An exposed β-strand poses a mixed chemical problem: its backbone offers hydrogen bonds with strict geometry, while the side chains around it range from oily to charged. The site on this archaeal DUF35 domain-containing protein was built around such a strand, and its partner was a 70-residue minibinder. Every gain, loss or lack of change described here was estimated by computation, as was every structure, and none was measured.

Target sequence: MGEVSRFWRESVHRYRLMGNQCGNCKRIFFPPRDVCPICHRESIGKMKEFTLSGNGTIESFSVVHDVPPAFTRQRPYIIAIIRLDDGPSVTGQIVDSDPGEVEMGKRVTSVFRRVAQEGESGIIEYGYKFVLA

Starting binder sequence: MHYYEVTIYFPSGDTDSALRLLLPIRRLFIDELGDDDFIPAFFRVVDDDSTSRRFIAIFKKFLRIFFFRD

Co-folded model of the target and the binder:
């Protein structure tokens, strides 16, 4: 029960690719910060909402060749660390591509996708995923 | 016991980007892991042997996982 509630909250939060930008140093952060970790007190009241573009470059990735039963339809599962053009890096799933097409340095863009929830719970989740650009 | 096959690709010498994959991978297996950090997976690292050994040592320390090399 607690895992279902926590899982739902994390999935909903993830589909919003929204960070913020420090008005003092102009650095962009994801997830959004209350105070700029660089400027500290000078940034109080200066953190502005910033919607990340979702365009980026693959830094590292993993191919999970066999997945748990709940993820069988997502085989092979490719998860990556993506450096967004806006500055922050994020974790995301690469979809619509074979593992052989994925390389470090390749361009990706975010898409909004239904996360297939297979199992008895019936919870349908949505989130950003990435495709090769 | 079933072991999953996982291959990890990362820039040579950049273990930070590889380590950032640990939690998303664990989250994928959360129902299989129960209460401990053990991931029943065969991990293959594709970059180089010296980096692979350092990466494996850090992975084991962080997630108590099994590694196999071909």
């Amino acid at each position: 029960m607690g895992e279902v509630s926590r899982f739902w909250r994390e999935s909903v939060h993830r589909y919003r690719l929204m960070g913020n930008q420090c008005g003092n140093c102009k650095r962009i952060f994801f997830p959004p910060r209350d105070v700029c970790p660089i400027c500290h007190r000078e940034s109080i009241g200066k953190m502005k909402e910033f919607t990340l573009s979702g365009n980026g470059t693959i830094e590292s990735f993993s191919v999970v060749h066999d997945v748990p039963p709940a993820f069988t339809r997502q085989r092979p599962y490719i998860i990556a660390i993506i450096r967004l053009d806006d500055g922050p890096s994020v974790t995301g799933q690469i979809v619509d591509s074979d593992p052989g097409e994925v390389e470090m340095g390749k361009r990706v863009t975010s898409v909004f996708r239904r996360v297939a929830q297979e199992g008895e719970s019936g919870i349908i989740e949505y989130g950003y995923k990435f495709v090769l650009a | 016991m079933h072991y999953y096959e996982v291959t990890i690709y990362f820039p040579s010498g950049d273990t930070d980007s590889a380590l950032r994959l640990l939690l998303p991978i664990r989250r994928l297996f959360i129902d299989e892991l129960g209460d401990d950090d053990f991931i029943p997976a065969f991990f293959r690292v594709v970059d180089d042997d010296s980096t692979s050994r350092r990466f494996i040592a850090i992975f084991k320390k962080f997630l108590r996982i099994f590694f196999f090399r071909d």

In the starting model, the binder's first strand paired with the target's strand through backbone hydrogen bonds from binder Glu5, Thr7 and Tyr9 to target His65, Val63 and Phe61, respectively. The binder's first helix lay over the adjoining surface, which included target Val64, Ile79 and Ile81.

Under the binder mutations Tyr4 to Gln and Glu32 to Asp, predicted affinity for the target went down sharply. Tyr4 had rested against target Asp66 and Val67, and Glu32 against target Pro68. Removing an aromatic ring and shortening an acidic side chain may have left this end of the site poorly covered, but the variant could not be placed reliably, and neither mutation could be blamed alone.

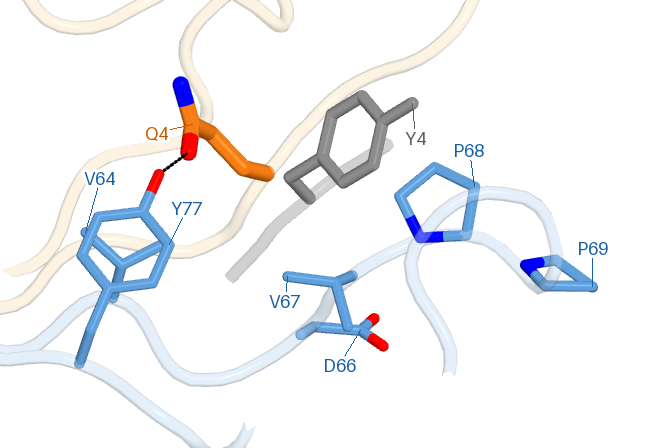
Tyr4 to Gln near target Val64, Asp66, Val67, Pro68 and Tyr77, with the old side chain in gray, the new one in orange and target residues in blue. Throughout, dashed lines are the polar contacts of just the one model drawn; the text counts only contacts that most of the models share.

Carrying Thr7 to Val and Leu28 to Ile, the binder was expected to attach less firmly than the starting design. Besides pairing with the strand, Thr7 had hydrogen-bonded to target Ser62 and His65, while Leu28 had touched target Val64, Phe71 and Tyr77. Valine lacks threonine's hydroxyl, and isoleucine branches closer to the backbone than leucine. Either difference might have mattered, although no dependable model of the complex emerged.

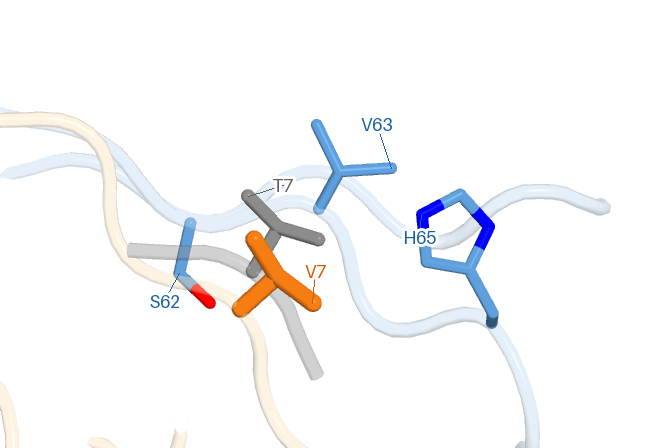
Thr7 to Val, with target Ser62, Val63 and His65.

Under Ile8 to Thr, the computed affinity did not move appreciably. Ile8, on the first strand, had only grazed target Phe61 and Ser62, whereas threonine hydrogen-bonded to Ser62. Meanwhile, binder Ser17 lost its backbone hydrogen bond to target Ser60, and binder Tyr4 and Phe29 lost contact with target Asp66 and Pro68, respectively. These losses may have offset the new bond, and the starting design was retained.

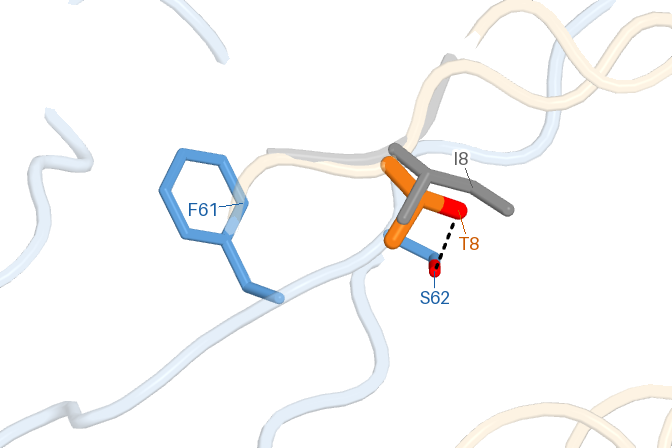
Ile8 to Thr, with target Phe61 and Ser62.

Carrying Leu21 to Ile and Leu28 to Ile, the design was predicted to be a much weaker binder than the best design so far. Leu21 had sat among target Ser60, Phe61, Ile79, Ala80 and Ile81, with Leu28 farther along the same helix face. No reliable bound arrangement was found. Because isoleucine matches leucine in size and is also hydrophobic, the likelier causes were its shape and its lower preference for helices.

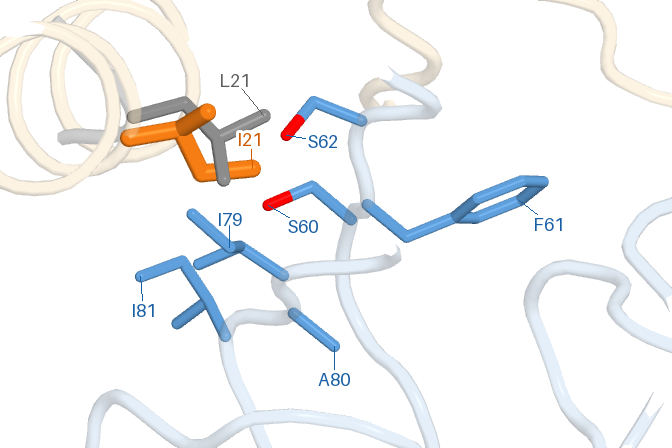
Leu21 to Ile, with target Ser60, Phe61, Ile79, Ala80 and Ile81.

Versus the best design so far, the variant with Pro11 to Phe and Leu21 to Val was modelled as by far the weaker binder. Pro11, in a loop, had contacted target Glu59 and Met104. Phenylalanine would add bulk and release proline's backbone constraint, while valine would reach less far toward target Ile79 and Ile81. Both explanations remained conjecture, since the variant's position was uncertain.

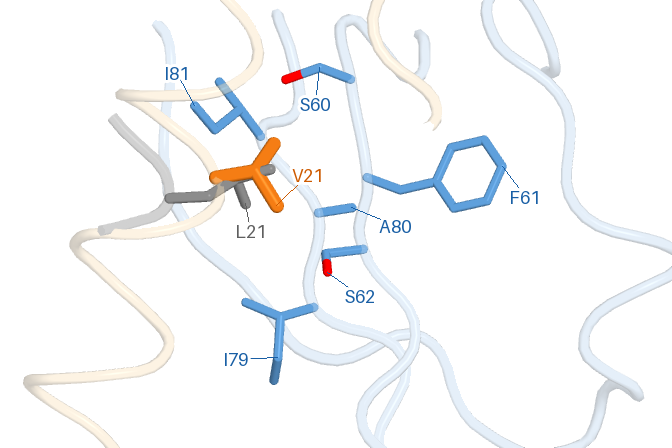
Leu21 to Val, with target Ser60, Phe61, Ile79, Ala80 and Ile81.

The variant with Ser17 to Pro and Arg20 to Thr showed far poorer predicted binding. Ser17 had made a backbone hydrogen bond to target Ser60. Arg20 had formed a salt bridge with target Glu59 and leaned on Ile81, though near the like charge of target Arg83. The new contacts could not be established, but proline can distort a helix, and threonine has neither arginine's reach nor its charge.

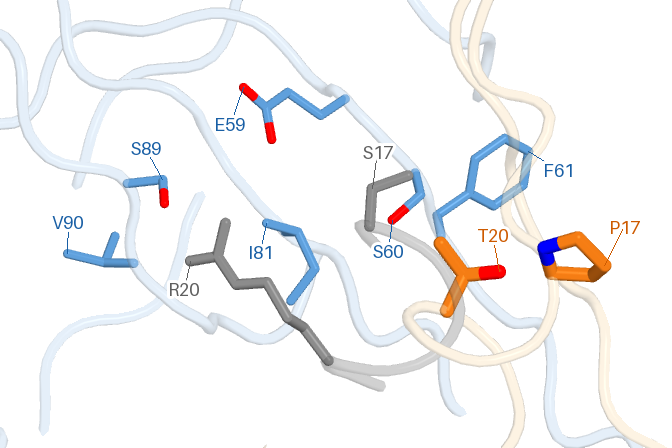
Ser17 to Pro and Arg20 to Thr, overlaid on the earlier design's pose, with target Glu59, Ser60, Ile81 and Ser89.

Under Ile8 to Thr and Ser17 to Leu, predicted affinity went up. Thr8 again hydrogen-bonded to target Ser62. Leu17 kept the backbone bond to target Ser60 and added packing against Glu59 and Ile81, although binder Arg20 lost its salt bridge. Since Thr8 alone had been neutral, the gain pointed to leucine covering more nonpolar surface, possibly in cooperation with Thr8. Both mutations were carried forward.

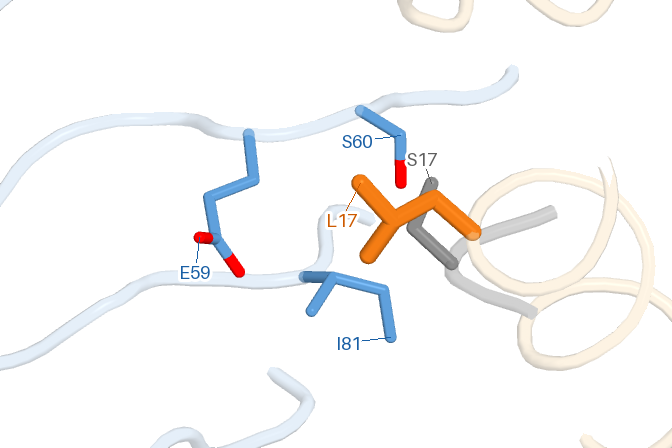
Ser17 to Leu, with target Glu59, Ser60 and Ile81.

Carrying Lys60 to Ser in one of its own loops, the binder was expected to attach more firmly still. Neither the lysine nor the serine made any persistent contact with the target, so the interface did not explain the improvement. The mutation was kept.

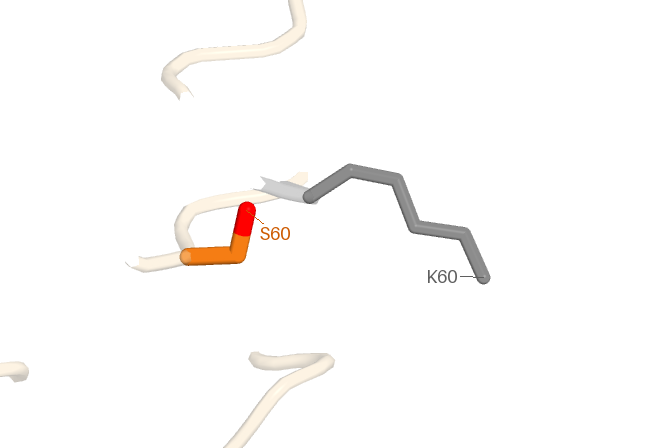
Binder Lys60 to Ser, with no target residue close enough to be drawn.

Under Thr7 to Ala, the computed affinity moved steeply downward. Alanine preserved the backbone pairing with target Val63 but lost the hydrogen bond to target His65. The binder also shifted, and its Leu17 and Arg20 lost their hydrogen bonds to target Ser60 and Ser89, respectively. Threonine may have helped to align the interface through both its hydroxyl and its preference for strands, and it stayed in the design.

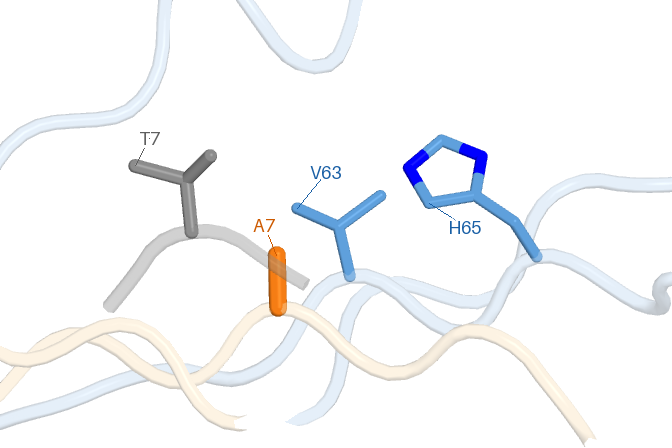
Thr7 to Ala, with target Val63 and His65.

Carrying Glu5 to Asn and Thr8 to Ser, the design was predicted to be a weaker binder than the best design so far. Asn5 retained the backbone bond and packing with target His65 and added a hydrogen bond to target Asp66, while Ser8 still bonded to target Ser62. The contacts therefore did not account for the decline. One possibility was that the new residues supported the strand conformation less well.

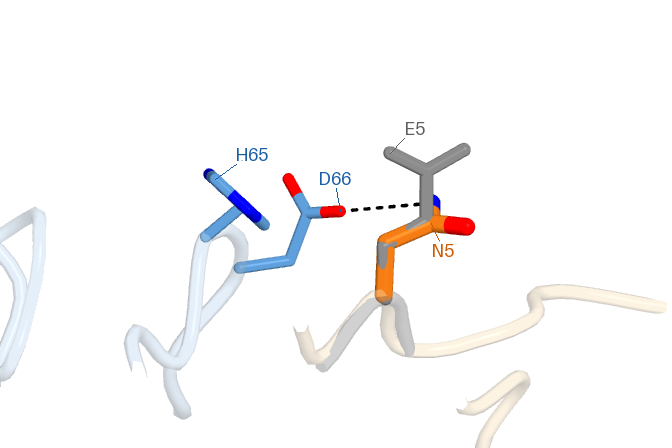
Glu5 to Asn, with target His65 and Asp66.

Versus the best design so far, the variant with Tyr9 to Leu and Phe29 to Ile was computed to be much the weaker binder. Tyr9 had lain against target Phe61 and Met104, and Phe29 against target Val64 and Pro68. The variant had no well-defined placement. Both replacements were hydrophobic, which suggested that the size or flatness of an aromatic ring mattered at one or both positions.

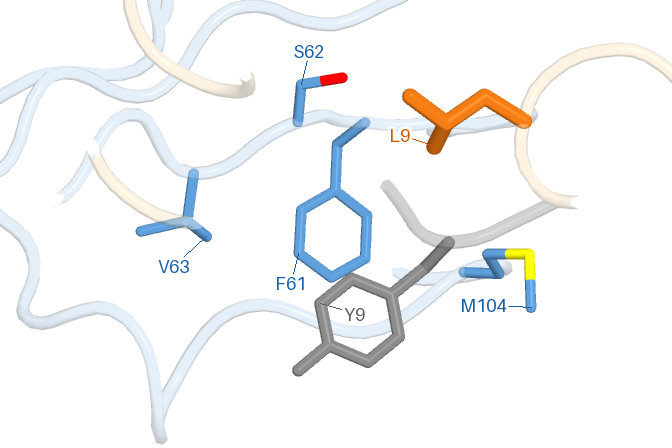
Tyr9 to Leu, overlaid on the earlier design's pose, with target Phe61, Ser62, Val63 and Met104.

The variant with Glu5 to Trp and Leu21 to Thr showed far poorer modelled binding. Trp5 kept its contacts with target His65 and added a backbone bond to Asp66. Thr21 hydrogen-bonded to target Ser60 and touched Phe61 and Ser62, but no longer reached Ile79, Ala80 or Ile81. Binder Leu17 and Arg20 also lost hydrogen bonds. The new polar contacts plausibly failed to repay the lost hydrophobic packing, although tryptophan may have had its own cost.

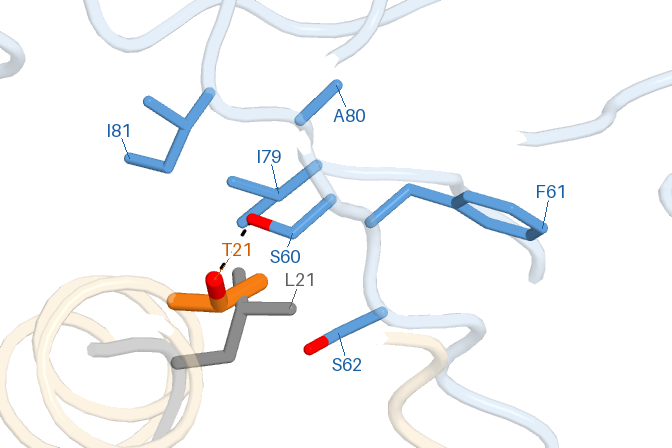
Leu21 to Thr, with target Ser60, Phe61, Ser62, Ile79, Ala80 and Ile81.

Under Glu32 to Arg and Val45 to Leu, predicted affinity for the target rose. Position 32 exchanged packing against target Pro68 and Phe71 for a salt bridge with target Asp66, while position 45, on the second strand, had no lasting target contact before or after. Binder Tyr3 gained contact with target Val67, but Glu5 lost its packing on target His65, Thr7 its bond to that histidine, and Leu28 its contact with target Phe71. Charge complementarity was a plausible contributor, though the mutations were not separated. Both were carried forward.

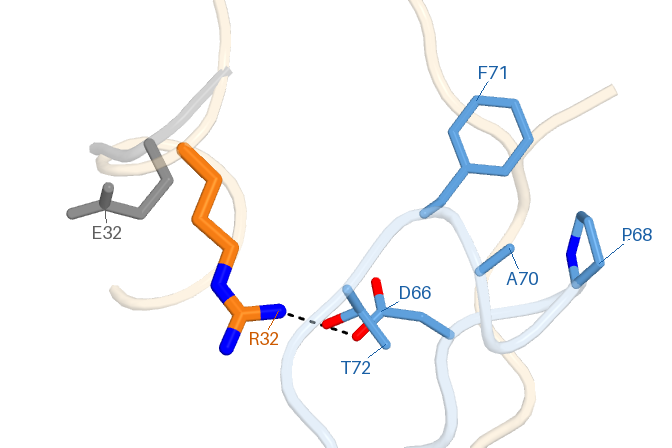
Glu32 to Arg, with target Asp66, Pro68 and Phe71.

Carrying Arg32 to Ala and Asp48 to Ser, the binder was expected to attach with about equal firmness. Ala32 gave up the salt bridge and settled against target Pro68 and Phe71, and loop position 48 only brushed target Met104 in either form. The contacts just lost by binder Glu5, Thr7 and Leu28 returned, while that of Tyr3 disappeared. The salt bridge thus seemed replaceable by other contacts, but the design with Arg32 and Asp48 was retained.

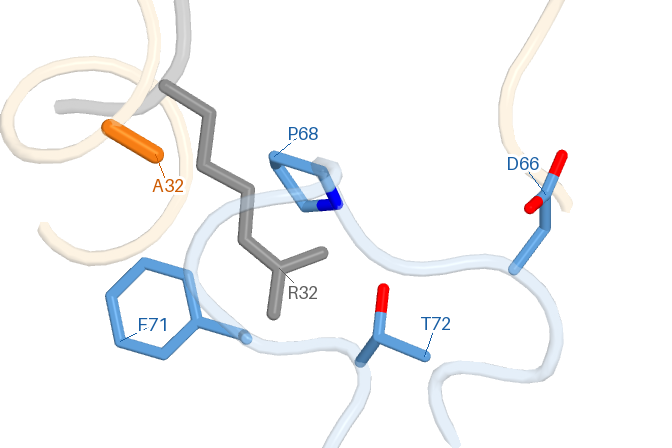
Arg32 to Ala, with target Asp66, Pro68, Phe71 and Thr72.

Under Tyr9 to Asn and Ser50 to Gly, the computed affinity moved far downward. Asn9 still paired with and touched target Phe61 but no longer reached Met104, and binder Arg32 gained a hydrogen bond to target Gln74. Position 50 had no consistent target contact with either residue. Losing the ring may have weakened packing, glycine may have loosened the binder's third strand, or both.

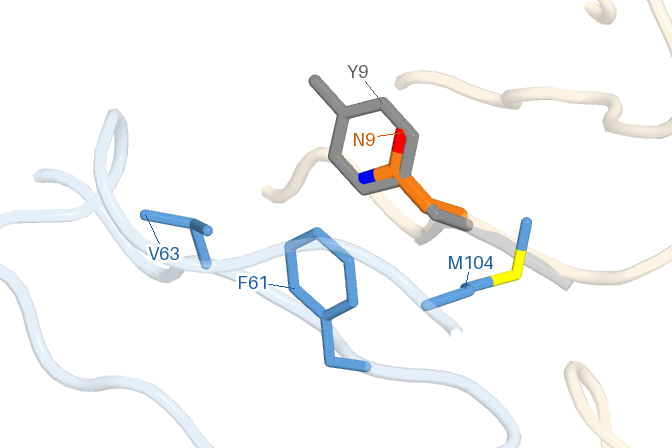
Tyr9 to Asn, with target Phe61, Val63 and Met104.

Carrying Asp14 to Arg, the design was predicted to be a far weaker binder than the best design so far. Asp14 lay in a loop without stable target contacts, and the variant could not be positioned with confidence, so contacts offered no explanation. The reversed charge or added bulk might have disturbed the loop joining the binder's first strand and helix.

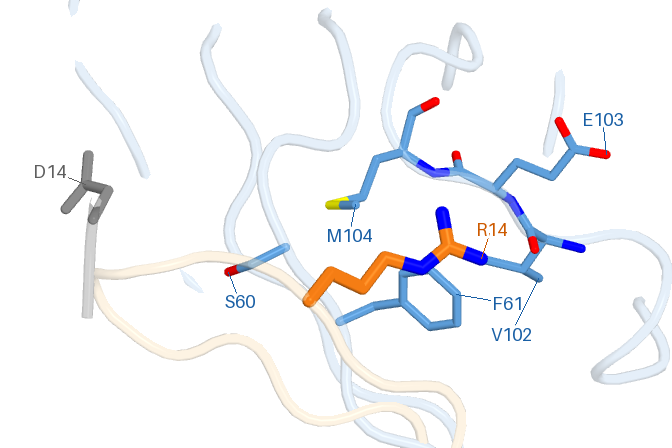
Asp14 to Arg, overlaid on the earlier design's pose, with target Ser60, Phe61, Val102, Glu103 and Met104.

Versus the best design so far, the variant with Glu5 to Asp and Tyr9 to Asn was modelled as much the weaker binder. Glu5 had paired with target His65 and touched Val67, while Tyr9 had paired with target Phe61 and reached Met104. No trustworthy complex was obtained. Aspartate and asparagine are short and form strands poorly, so both pairing and packing may have suffered.

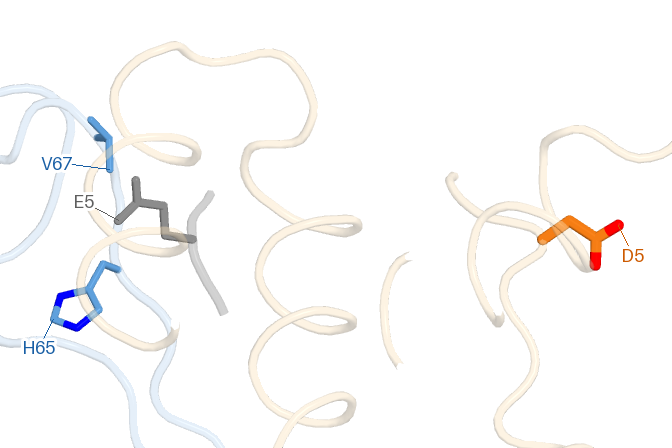
Glu5 to Asp, overlaid on the earlier design's pose, with target His65 and Val67.

The best design overall combined Ile8 to Thr, Ser17 to Leu, Glu32 to Arg, Val45 to Leu and Lys60 to Ser. Its predicted binding was far better than that of the starting design, and its interface was modelled with confidence.

Final binder sequence: MHYYEVTTYFPSGDTDLALRLLLPIRRLFIDRLGDDDFIPAFFRLVDDDSTSRRFIAIFSKFLRIFFFRD

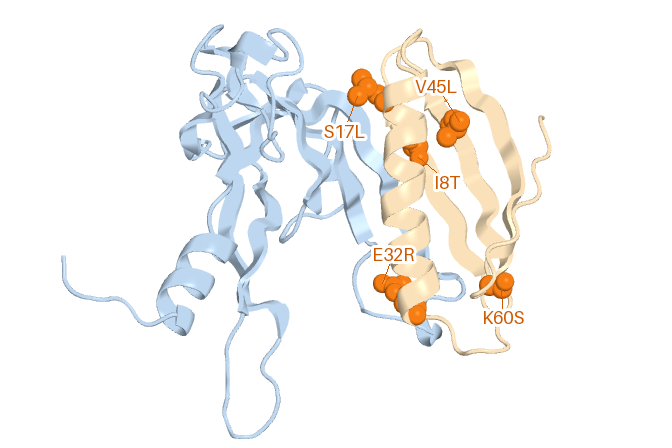
The whole final complex, with the target in pale blue, the binder in pale orange and side chains that differ from the start as orange spheres.

Taken together, the predictions favored a binder strand whose positions 3, 5, 7 and 9 paired with the backbone of target Val67, His65, Val63 and Phe61. Along it they favored threonine at 7, threonine at 8 (in the company of Leu17) to bond with target Ser62, and an aromatic residue at 9 spanning target Phe61 and Met104. On the helix they favored leucines at 17 and 21 over target Ile81 and its neighbors, with Pro24, Ile25, Leu28 and Phe29 extending the hydrophobic face across target Ile79, Val64 and Tyr77. Position 32 accommodated either arginine facing target Asp66 or alanine against Pro68 and Phe71.

The predictions disfavored alanine at 7 and arginine at 14. On the less direct evidence of paired mutations, they also argued against β-branched residues at 21 and 28, proline at 17, loss of the rings at 4, 9 and 29, and asparagine or aspartate in the pairing strand, even where an extra hydrogen bond appeared.